# Editing an antibody against an exo-beta-D-glucosaminidase Ig-fold domain

A lone histidine sits among the beta strands of this site, with several glutamates for company. The target is an exo-beta-D-glucosaminidase Ig-fold domain-containing protein from Bacteroidales, and the binder is an antibody Fv. All structures and binding effects here come from computation, not experiment.

Target: MPKAEVEFEYSISNDSEGAEFEVIVHNPTDKIAFFMEFILSDKVSGEPVLPVFWNDNYISLLPGETRILKGTAKDNRAEQMEILMQGYNLDN

Starting design: VH: EVQLQESGPSLVKPSQTLSLTCSVTGDSSTKDFYSWIRKFPGNKLEYMGYITYNGIQEYHPSLKSRISITRDTSKNQHYLQLSSVTTEDTATYYCANFAMTYWGEGTLVTVSA VL: DIVLTQSPATLSVTPGDSVSLSCRASQSVIGLLHWYQQKSHESPRLLIKYESERISGIPSRFSGSGSGTDFTLSINSVETEDFGMYFCQQLYMFPFTFGGGTKLEIK

Here is the predicted structure of the unmutated complex.
Amino acid sequence: MPKAEVEFEYSISNDSEGAEFEVIVHNPTDKIAFFMEFILSDKVSGEPVLPVFWNDNYISLLPGETRILKGTAKDNRAEQMEILMQGYNLDN
Amino acid sequence: EVQLQESGPSLVKPSQTLSLTCSVTGDSSTKDFYSWIRKFPGNKLEYMGYITYNGIQEYHPSLKSRISITRDTSKNQHYLQLSSVTTEDTATYYCANFAMTYWGEGTLVTVSA
Amino acid sequence: DIVLTQSPATLSVTPGDSVSLSCRASQSVIGLLHWYQQKSHESPRLLIKYESERISGIPSRFSGSGSGTDFTLSINSVETEDFGMYFCQQLYMFPFTFGGGTKLEIK
Repeated sequence: MPKAEVEFEYSISNDSEGAEFEVIVHNPTDKIAFFMEFILSDKVSGEPVLPVFWNDNYISLLPGETRILKGTAKDNRAEQMEILMQGYNLDN
Repeated sequence: EVQLQESGPSLVKPSQTLSLTCSVTGDSSTKDFYSWIRKFPGNKLEYMGYITYNGIQEYHPSLKSRISITRDTSKNQHYLQLSSVTTEDTATYYCANFAMTYWGEGTLVTVSA
Repeated sequence: DIVLTQSPATLSVTPGDSVSLSCRASQSVIGLLHWYQQKSHESPRLLIKYESERISGIPSRFSGSGSGTDFTLSINSVETEDFGMYFCQQLYMFPFTFGGGTKLEIK
């Protein structure tokens, strides 16, 4: 399976009710990027933050395609969170 | 809180290379794409291309043979080079962040003999 | 390339009027459409991201809506500070093209 170097950026914001986050992901390559999973992770422990809801996940991107994903979590400690990406044929 | 500032010559002769610098201050950890956009006389905007923090570039197909976008992460700067310019490259050049929420002030580059 | 067609090219209004600016895409951009304002001698300012999400600090009189390929920027009760150019941009497929703009001017 050819490897794709996909790029993403994210933002996380919070209030007393929880955290909200969005990911913009873009495939600049000439290859399809398959089955990308985005994971909200605790920076310190390295463990997934739960409970979490994503409006979409496990997406694939055509060459040149951009997608946005959004999610929420009950944990509102945005400064301690990061978003990680993994996928079937990623080179990153 | 992020600030971007373009710098470089305001006048370039035809056939020369246009070279601009975008300096970024106050950057947050979520903003590593840096784009170059230009506005022609007559209010037409063109997205020229971008570079990521990993050094991956994409260029508008019409510019691909003449454009180079590079970066120096230690200086928090990125650079635009556009070779073999003509008077049709006269425009205001902007740099912008990934989210398109911050734009530089823009710099007018005139291509004239 | 995805072509964005903005209409009208010029819109002359009196402060207090409510207006709608149109942006039509040559194919679906799945809501990945931004709206910008550019006043004279200023850089573009992002007003609305992703079709309808107003940027923090943008007055609530600005709103965005759309479906498929047809997008609208609405300004409820135009203020004198709102006159200038408005551009749409799609971020779905590279190159990330802009519309030709709508000039909002005082009548």

HC and LC mark the antibody's heavy and light chains, and unprefixed residues belong to the target. Numbering is sequential along each chain. Each trial modifies the running best and is compared with it.

## HC Y50I

HC Y50I is predicted to diminish binding sharply. The tyrosine, in CDR-H2, lies against that histidine, H26, and hydrogen-bonds to it. The variant cannot be placed reliably, but isoleucine plausibly lacks the reach to replace the ring.

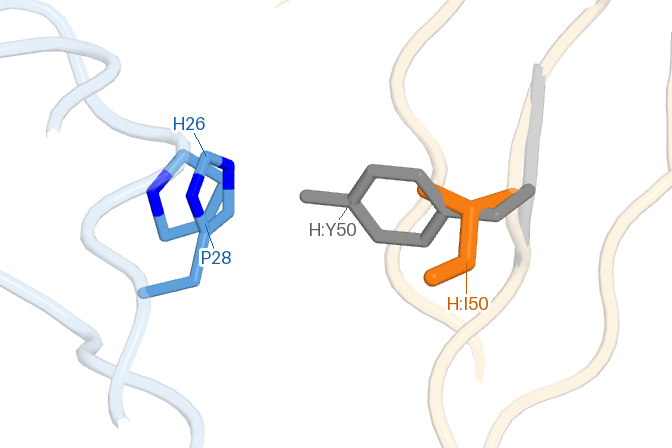
HC Y50I overlaid on the earlier pose near H26 and P28, with the old side chain gray, the new one orange and target residues blue. In every panel, a dashed line is a polar contact in that particular model; the description keeps to bonds found in a majority of the models.

## LC Y92N

With LC Y92N, computed binding goes down steeply. This CDR-L3 tyrosine rests against E65 and hydrogen-bonds to it, while its backbone bonds to T66. No dependable pose emerges for asparagine, which may be too short to cover E65.

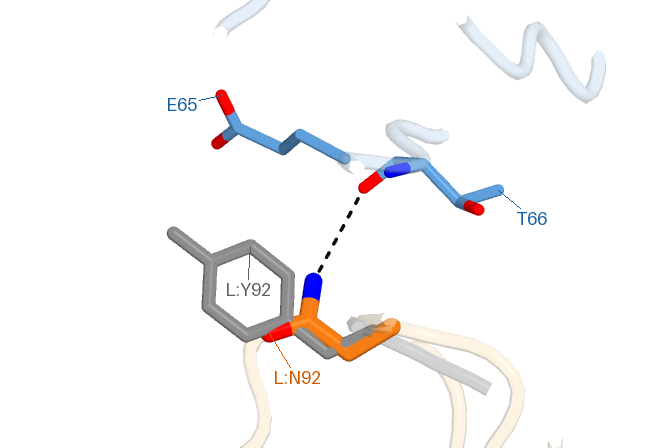
LC Y92N beside E65 and T66.

## HC T30I + LC Y50R

HC T30I + LC Y50R is expected to hurt. In CDR-L2, arginine trades the tyrosine's packing against E22 and I24 for a salt bridge to E22, keeping contact with I68. It also approaches K70, so repulsion may offset the bridge. Neither residue at HC 30 makes steady contact, though that replacement could still contribute.

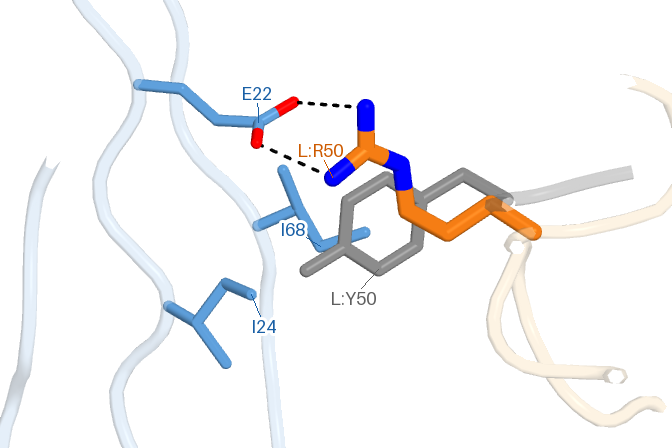
LC Y50R among E22, I24 and I68.

## HC F98M

Predicted affinity decreases greatly with HC F98M. The CDR-H3 phenylalanine lies across E9 and I24. Flexible methionine may fill that space less well than a flat ring, although its pose is too uncertain to tell.

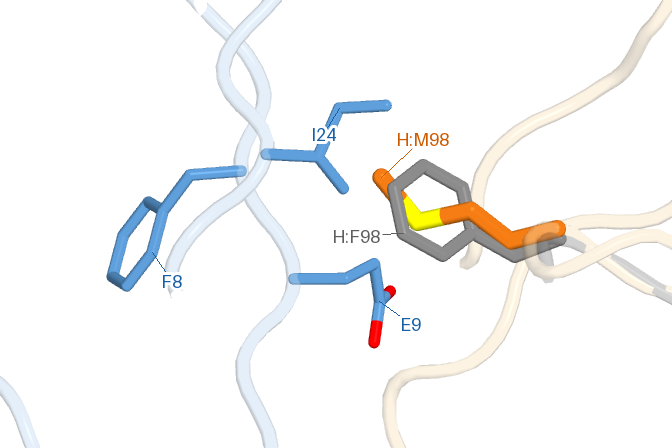
HC F98M overlaid on the earlier pose near F8, E9 and I24.

## HC F33I

HC F33I is expected to be a stronger binder and becomes the running best. In CDR-H1, phenylalanine leans on E7 and E9, whereas isoleucine only brushes E7, F8 and E9. The smaller residue may let its neighbors settle: the HC A99 backbone now bonds to E9, HC F98 reaches H26 and LC L32 meets R67, though LC Y50 leaves I24.

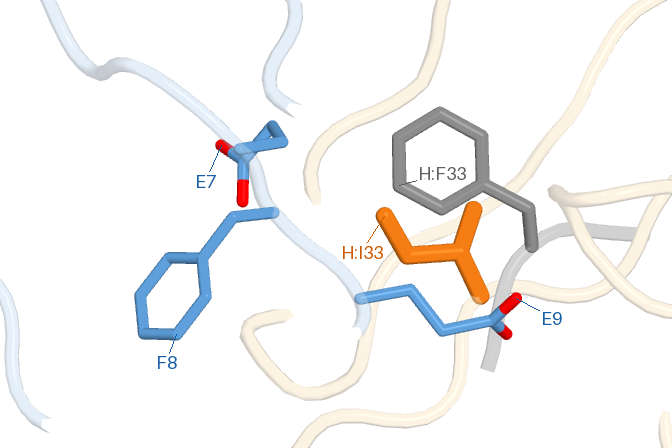
HC F33I beside E7, F8 and E9.

## HC D32Q + LC Y92K + LC F94S

HC D32Q + LC Y92K + LC F94S leaves computed binding about level, and the running best stands. Glutamine removes a negative charge near E9. Lysine lies along E65, forms a salt bridge with it and keeps the backbone bonds to T66, but sits near the positive R67. Serine preserves the backbone bond to G64. Gains and losses may cancel here.

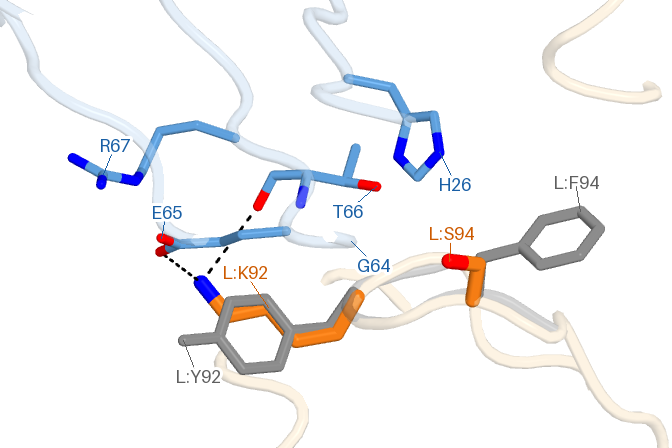
LC Y92K and LC F94S with H26, G64, E65, T66 and R67.

## HC A99T + LC L91S

HC A99T + LC L91S is expected to be a much weaker binder. Both original residues bond through their backbones, HC A99 to E9 and LC L91 to T66. Their side chains may help position the two CDR3 loops, but with no trustworthy pose, neither replacement can be singled out.

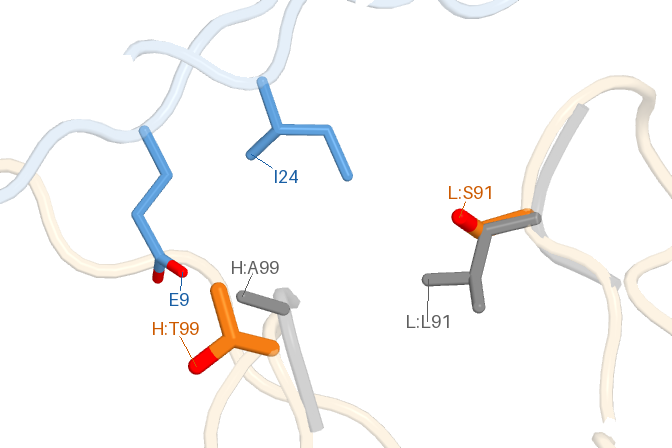
LC L91S and HC A99T overlaid on the earlier pose near E9 and I24.

## HC D32L

HC D32L is predicted to boost binding and is carried forward. Aspartate holds a negative charge close to E9, while leucine nestles against that glutamate, probably replacing repulsion with useful packing. Nearby, HC K31 gains contact with F8 and Y10, and HC I33 with F8. HC I56 lets go of E5, and HC F98 of E9.

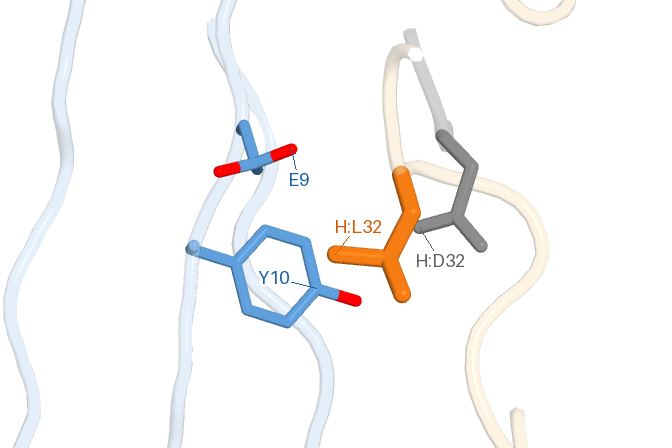
HC D32L beside E9 and Y10.

## HC I56V + LC I30L

Computed binding goes up with HC I56V + LC I30L, making this the running best. Valine keeps the CDR-H2 contact with E7, while leucine in CDR-L1 loosens the contact with R67. These local changes hardly explain the gain. Farther away, HC S29 now hydrogen-bonds to the I12 backbone and sits against I12 and A78, which may matter more.

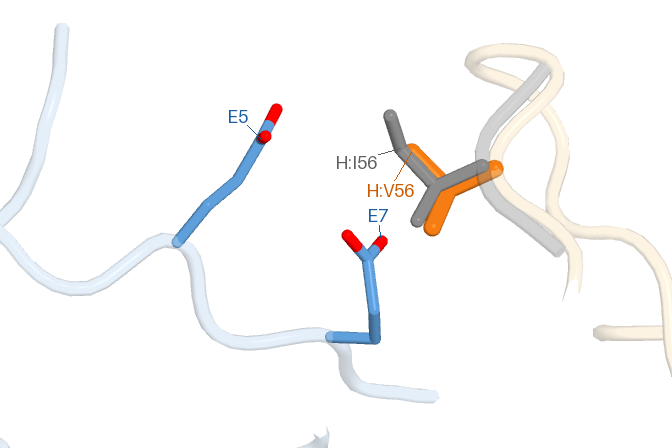
HC I56V near E5 and E7.

## LC L91P + LC M93A

Predicted affinity decreases markedly with LC L91P + LC M93A. Proline keeps the backbone bond to T66 but may constrain CDR-L3. Alanine gives up methionine's packing against G64 and E65, merely grazing G64. Across the interface, HC S28 loses its bond to K43, and HC S29 loses packing and backbone pairing with I12.

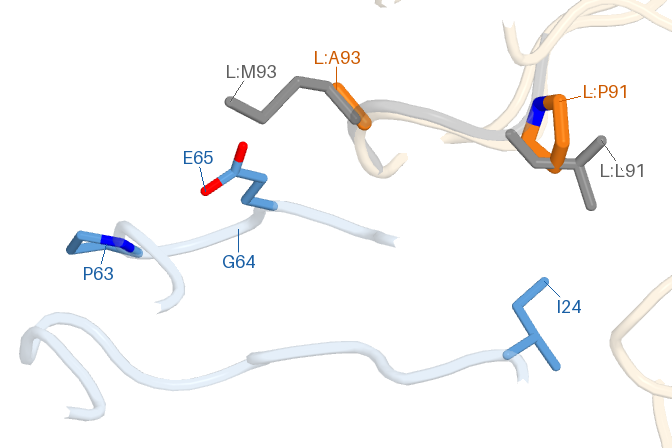
LC M93A and LC L91P with I24, P63, G64 and E65.

## HC K31V + LC F94L + LC F96H

HC K31V + LC F94L + LC F96H is predicted to diminish binding. Valine still touches Y10 but lacks lysine's backbone bond to it. H26 gains a contact from the leucine and loses one as histidine replaces phenylalanine. Bonds from HC S28 to K43 and HC S29 to I12 also disappear, suggesting that CDR-H1 has loosened.

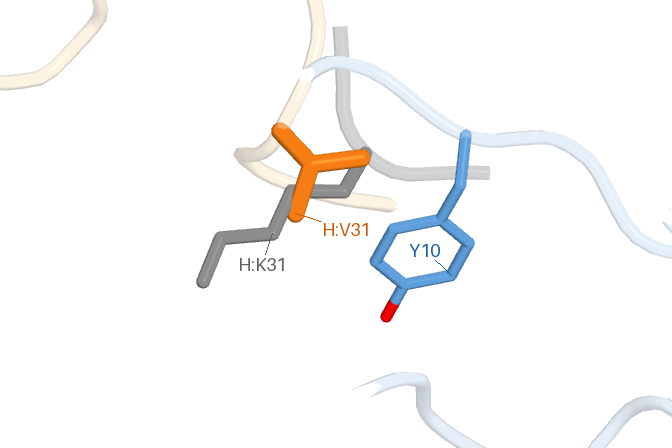
HC K31V beside Y10.

## HC S28F + HC L32I + HC I33L

Computed binding goes down with HC S28F + HC L32I + HC I33L. Phenylalanine loses serine's backbone bond to K43, and isoleucine at HC 32 scarcely reaches E9. Leucine at HC 33 retains a backbone bond to E9 but sheds the packing along E7, F8 and E9. HC S29 also releases I12. Since leucine and isoleucine are isomers, branching may matter here.

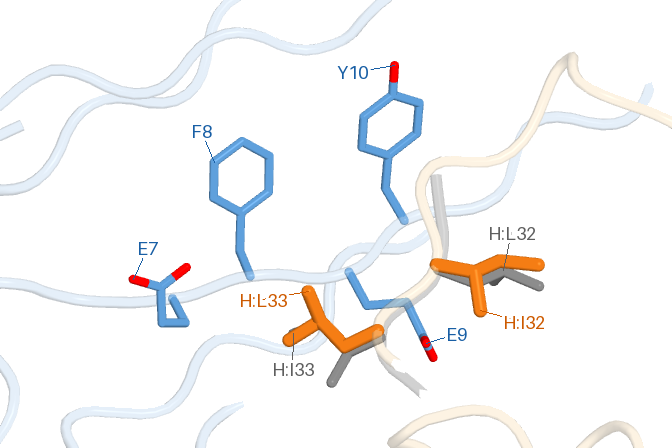
HC I33L and HC L32I along E7, F8, E9 and Y10.

## HC S29R + LC F94W + LC F96M

HC S29R + LC F94W + LC F96M is expected to help and becomes the running best. Arginine drops one of serine's hydrogen bonds to I12 but keeps the backbone pairing, and extends the packing from I12 and A78 to E79, whose charge may suit it. Tryptophan restores a backbone bond to G64, while methionine touches H26 more lightly than phenylalanine. The credit cannot be divided among them.

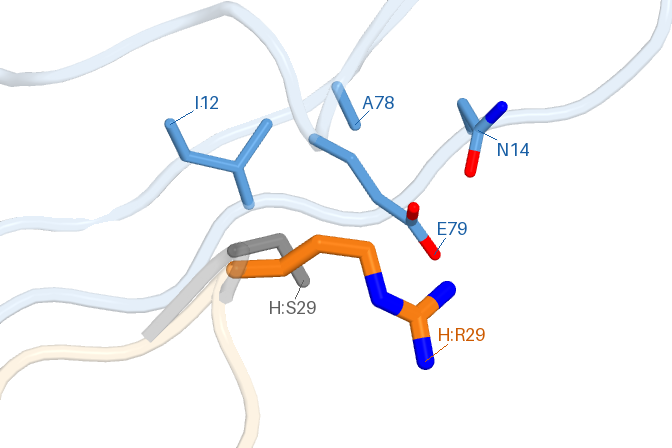
HC S29R with I12, N14, A78 and E79.

## HC T52S + LC M96F

With HC T52S + LC M96F, predicted affinity is essentially unchanged, so neither is kept. Serine matches threonine's hydrogen bond and packing with E7, suggesting that the methyl group matters little. Phenylalanine regains contact with H26 without an evident net benefit.

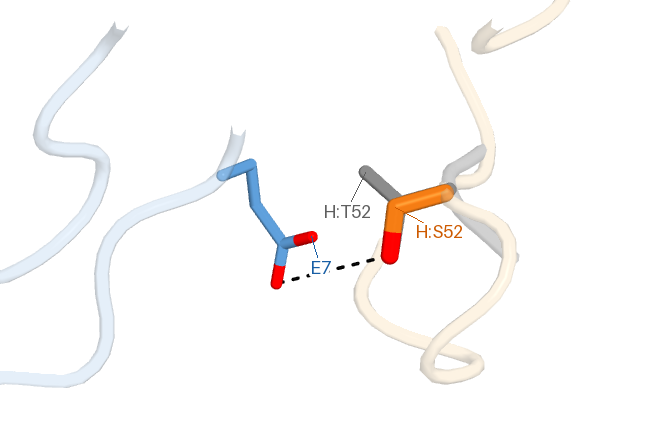
HC T52S beside E7.

## HC S28D + HC K31V

HC S28D + HC K31V is expected to be a weaker binder. Despite its complementary charge, aspartate makes only faint contact with K43 and loses serine's backbone bond. Valine preserves both packing and backbone pairing with Y10. HC R29 gains a salt bridge to E79 and a bond to N14, but HC L32 leaves E9 and HC T52 loses its bond to E7, apparently a poor exchange.

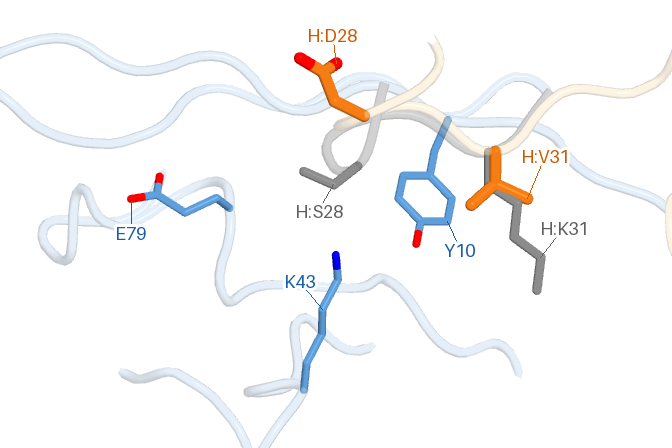
HC K31V and HC S28D with Y10, K43 and E79.

## HC Y50M + HC Y53L + HC F98I

HC Y50M + HC Y53L + HC F98I is expected to hurt. Methionine maintains the packing against H26, but leucine cannot make tyrosine's hydrogen bond to the F8 backbone. Isoleucine keeps the backbone bond to E9 and the contact with I24, while shifting from H26 toward E9. HC T52 loses its bond to E7, and HC V56 its packing there. A looser hold on this strand may explain the decline.

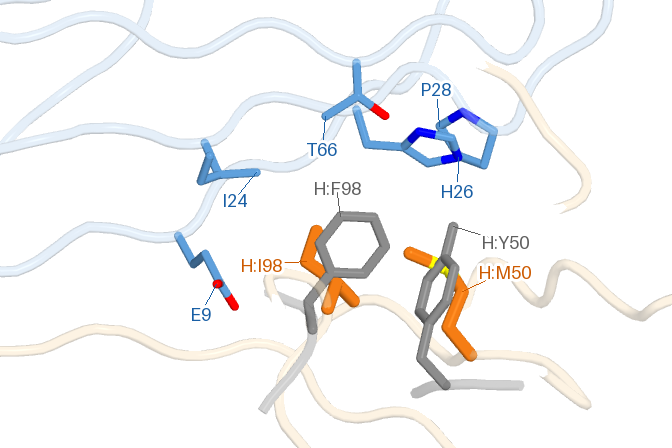
HC F98I and HC Y50M with E9, I24, H26, P28 and T66.

## The resulting design

The best design carries HC S29R + HC D32L + HC F33I + HC I56V + LC I30L + LC F94W + LC F96M. Its modelled interface is confident, and its predicted binding is far stronger than the starting design's.

Final design: VH: EVQLQESGPSLVKPSQTLSLTCSVTGDSRTKLIYSWIRKFPGNKLEYMGYITYNGVQEYHPSLKSRISITRDTSKNQHYLQLSSVTTEDTATYYCANFAMTYWGEGTLVTVSA VL: DIVLTQSPATLSVTPGDSVSLSCRASQSVLGLLHWYQQKSHESPRLLIKYESERISGIPSRFSGSGSGTDFTLSINSVETEDFGMYFCQQLYMWPMTFGGGTKLEIK

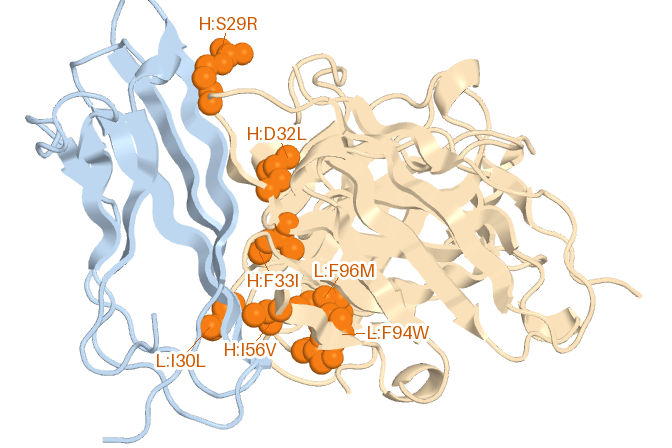
The final complex, with the target pale blue, the binder pale orange and side chains that differ from the start as orange spheres.

## What this target wants

The predictions favor a CDR-H1 that follows the strand from E7 to I12, with backbone bonds to E9, Y10 and I12. They prefer leucine to an acid at HC 32, and isoleucine to phenylalanine at HC 33. Arginine at HC 29 and serine at HC 28 also fit, though neither is tested alone. The hydroxyls of HC T52 and HC Y53 supply bonds to E7 and F8.

Around H26 and I24, the models favor aromatic rings at HC 50 and HC 98. Along G64 to T66, they favor CDR-L3 backbone bonds and a long side chain at LC 92, either tyrosine or possibly lysine. LC 94 and LC 96 appear more tolerant.

The clearest replacements to avoid are HC Y50I, HC F98M and LC Y92N. Changes to LC L91, HC S28 or HC K31 also accompany weaker predicted binding, always alongside other replacements. A new salt bridge does not guarantee a computed gain, especially when it comes with a nearby like charge or lost packing.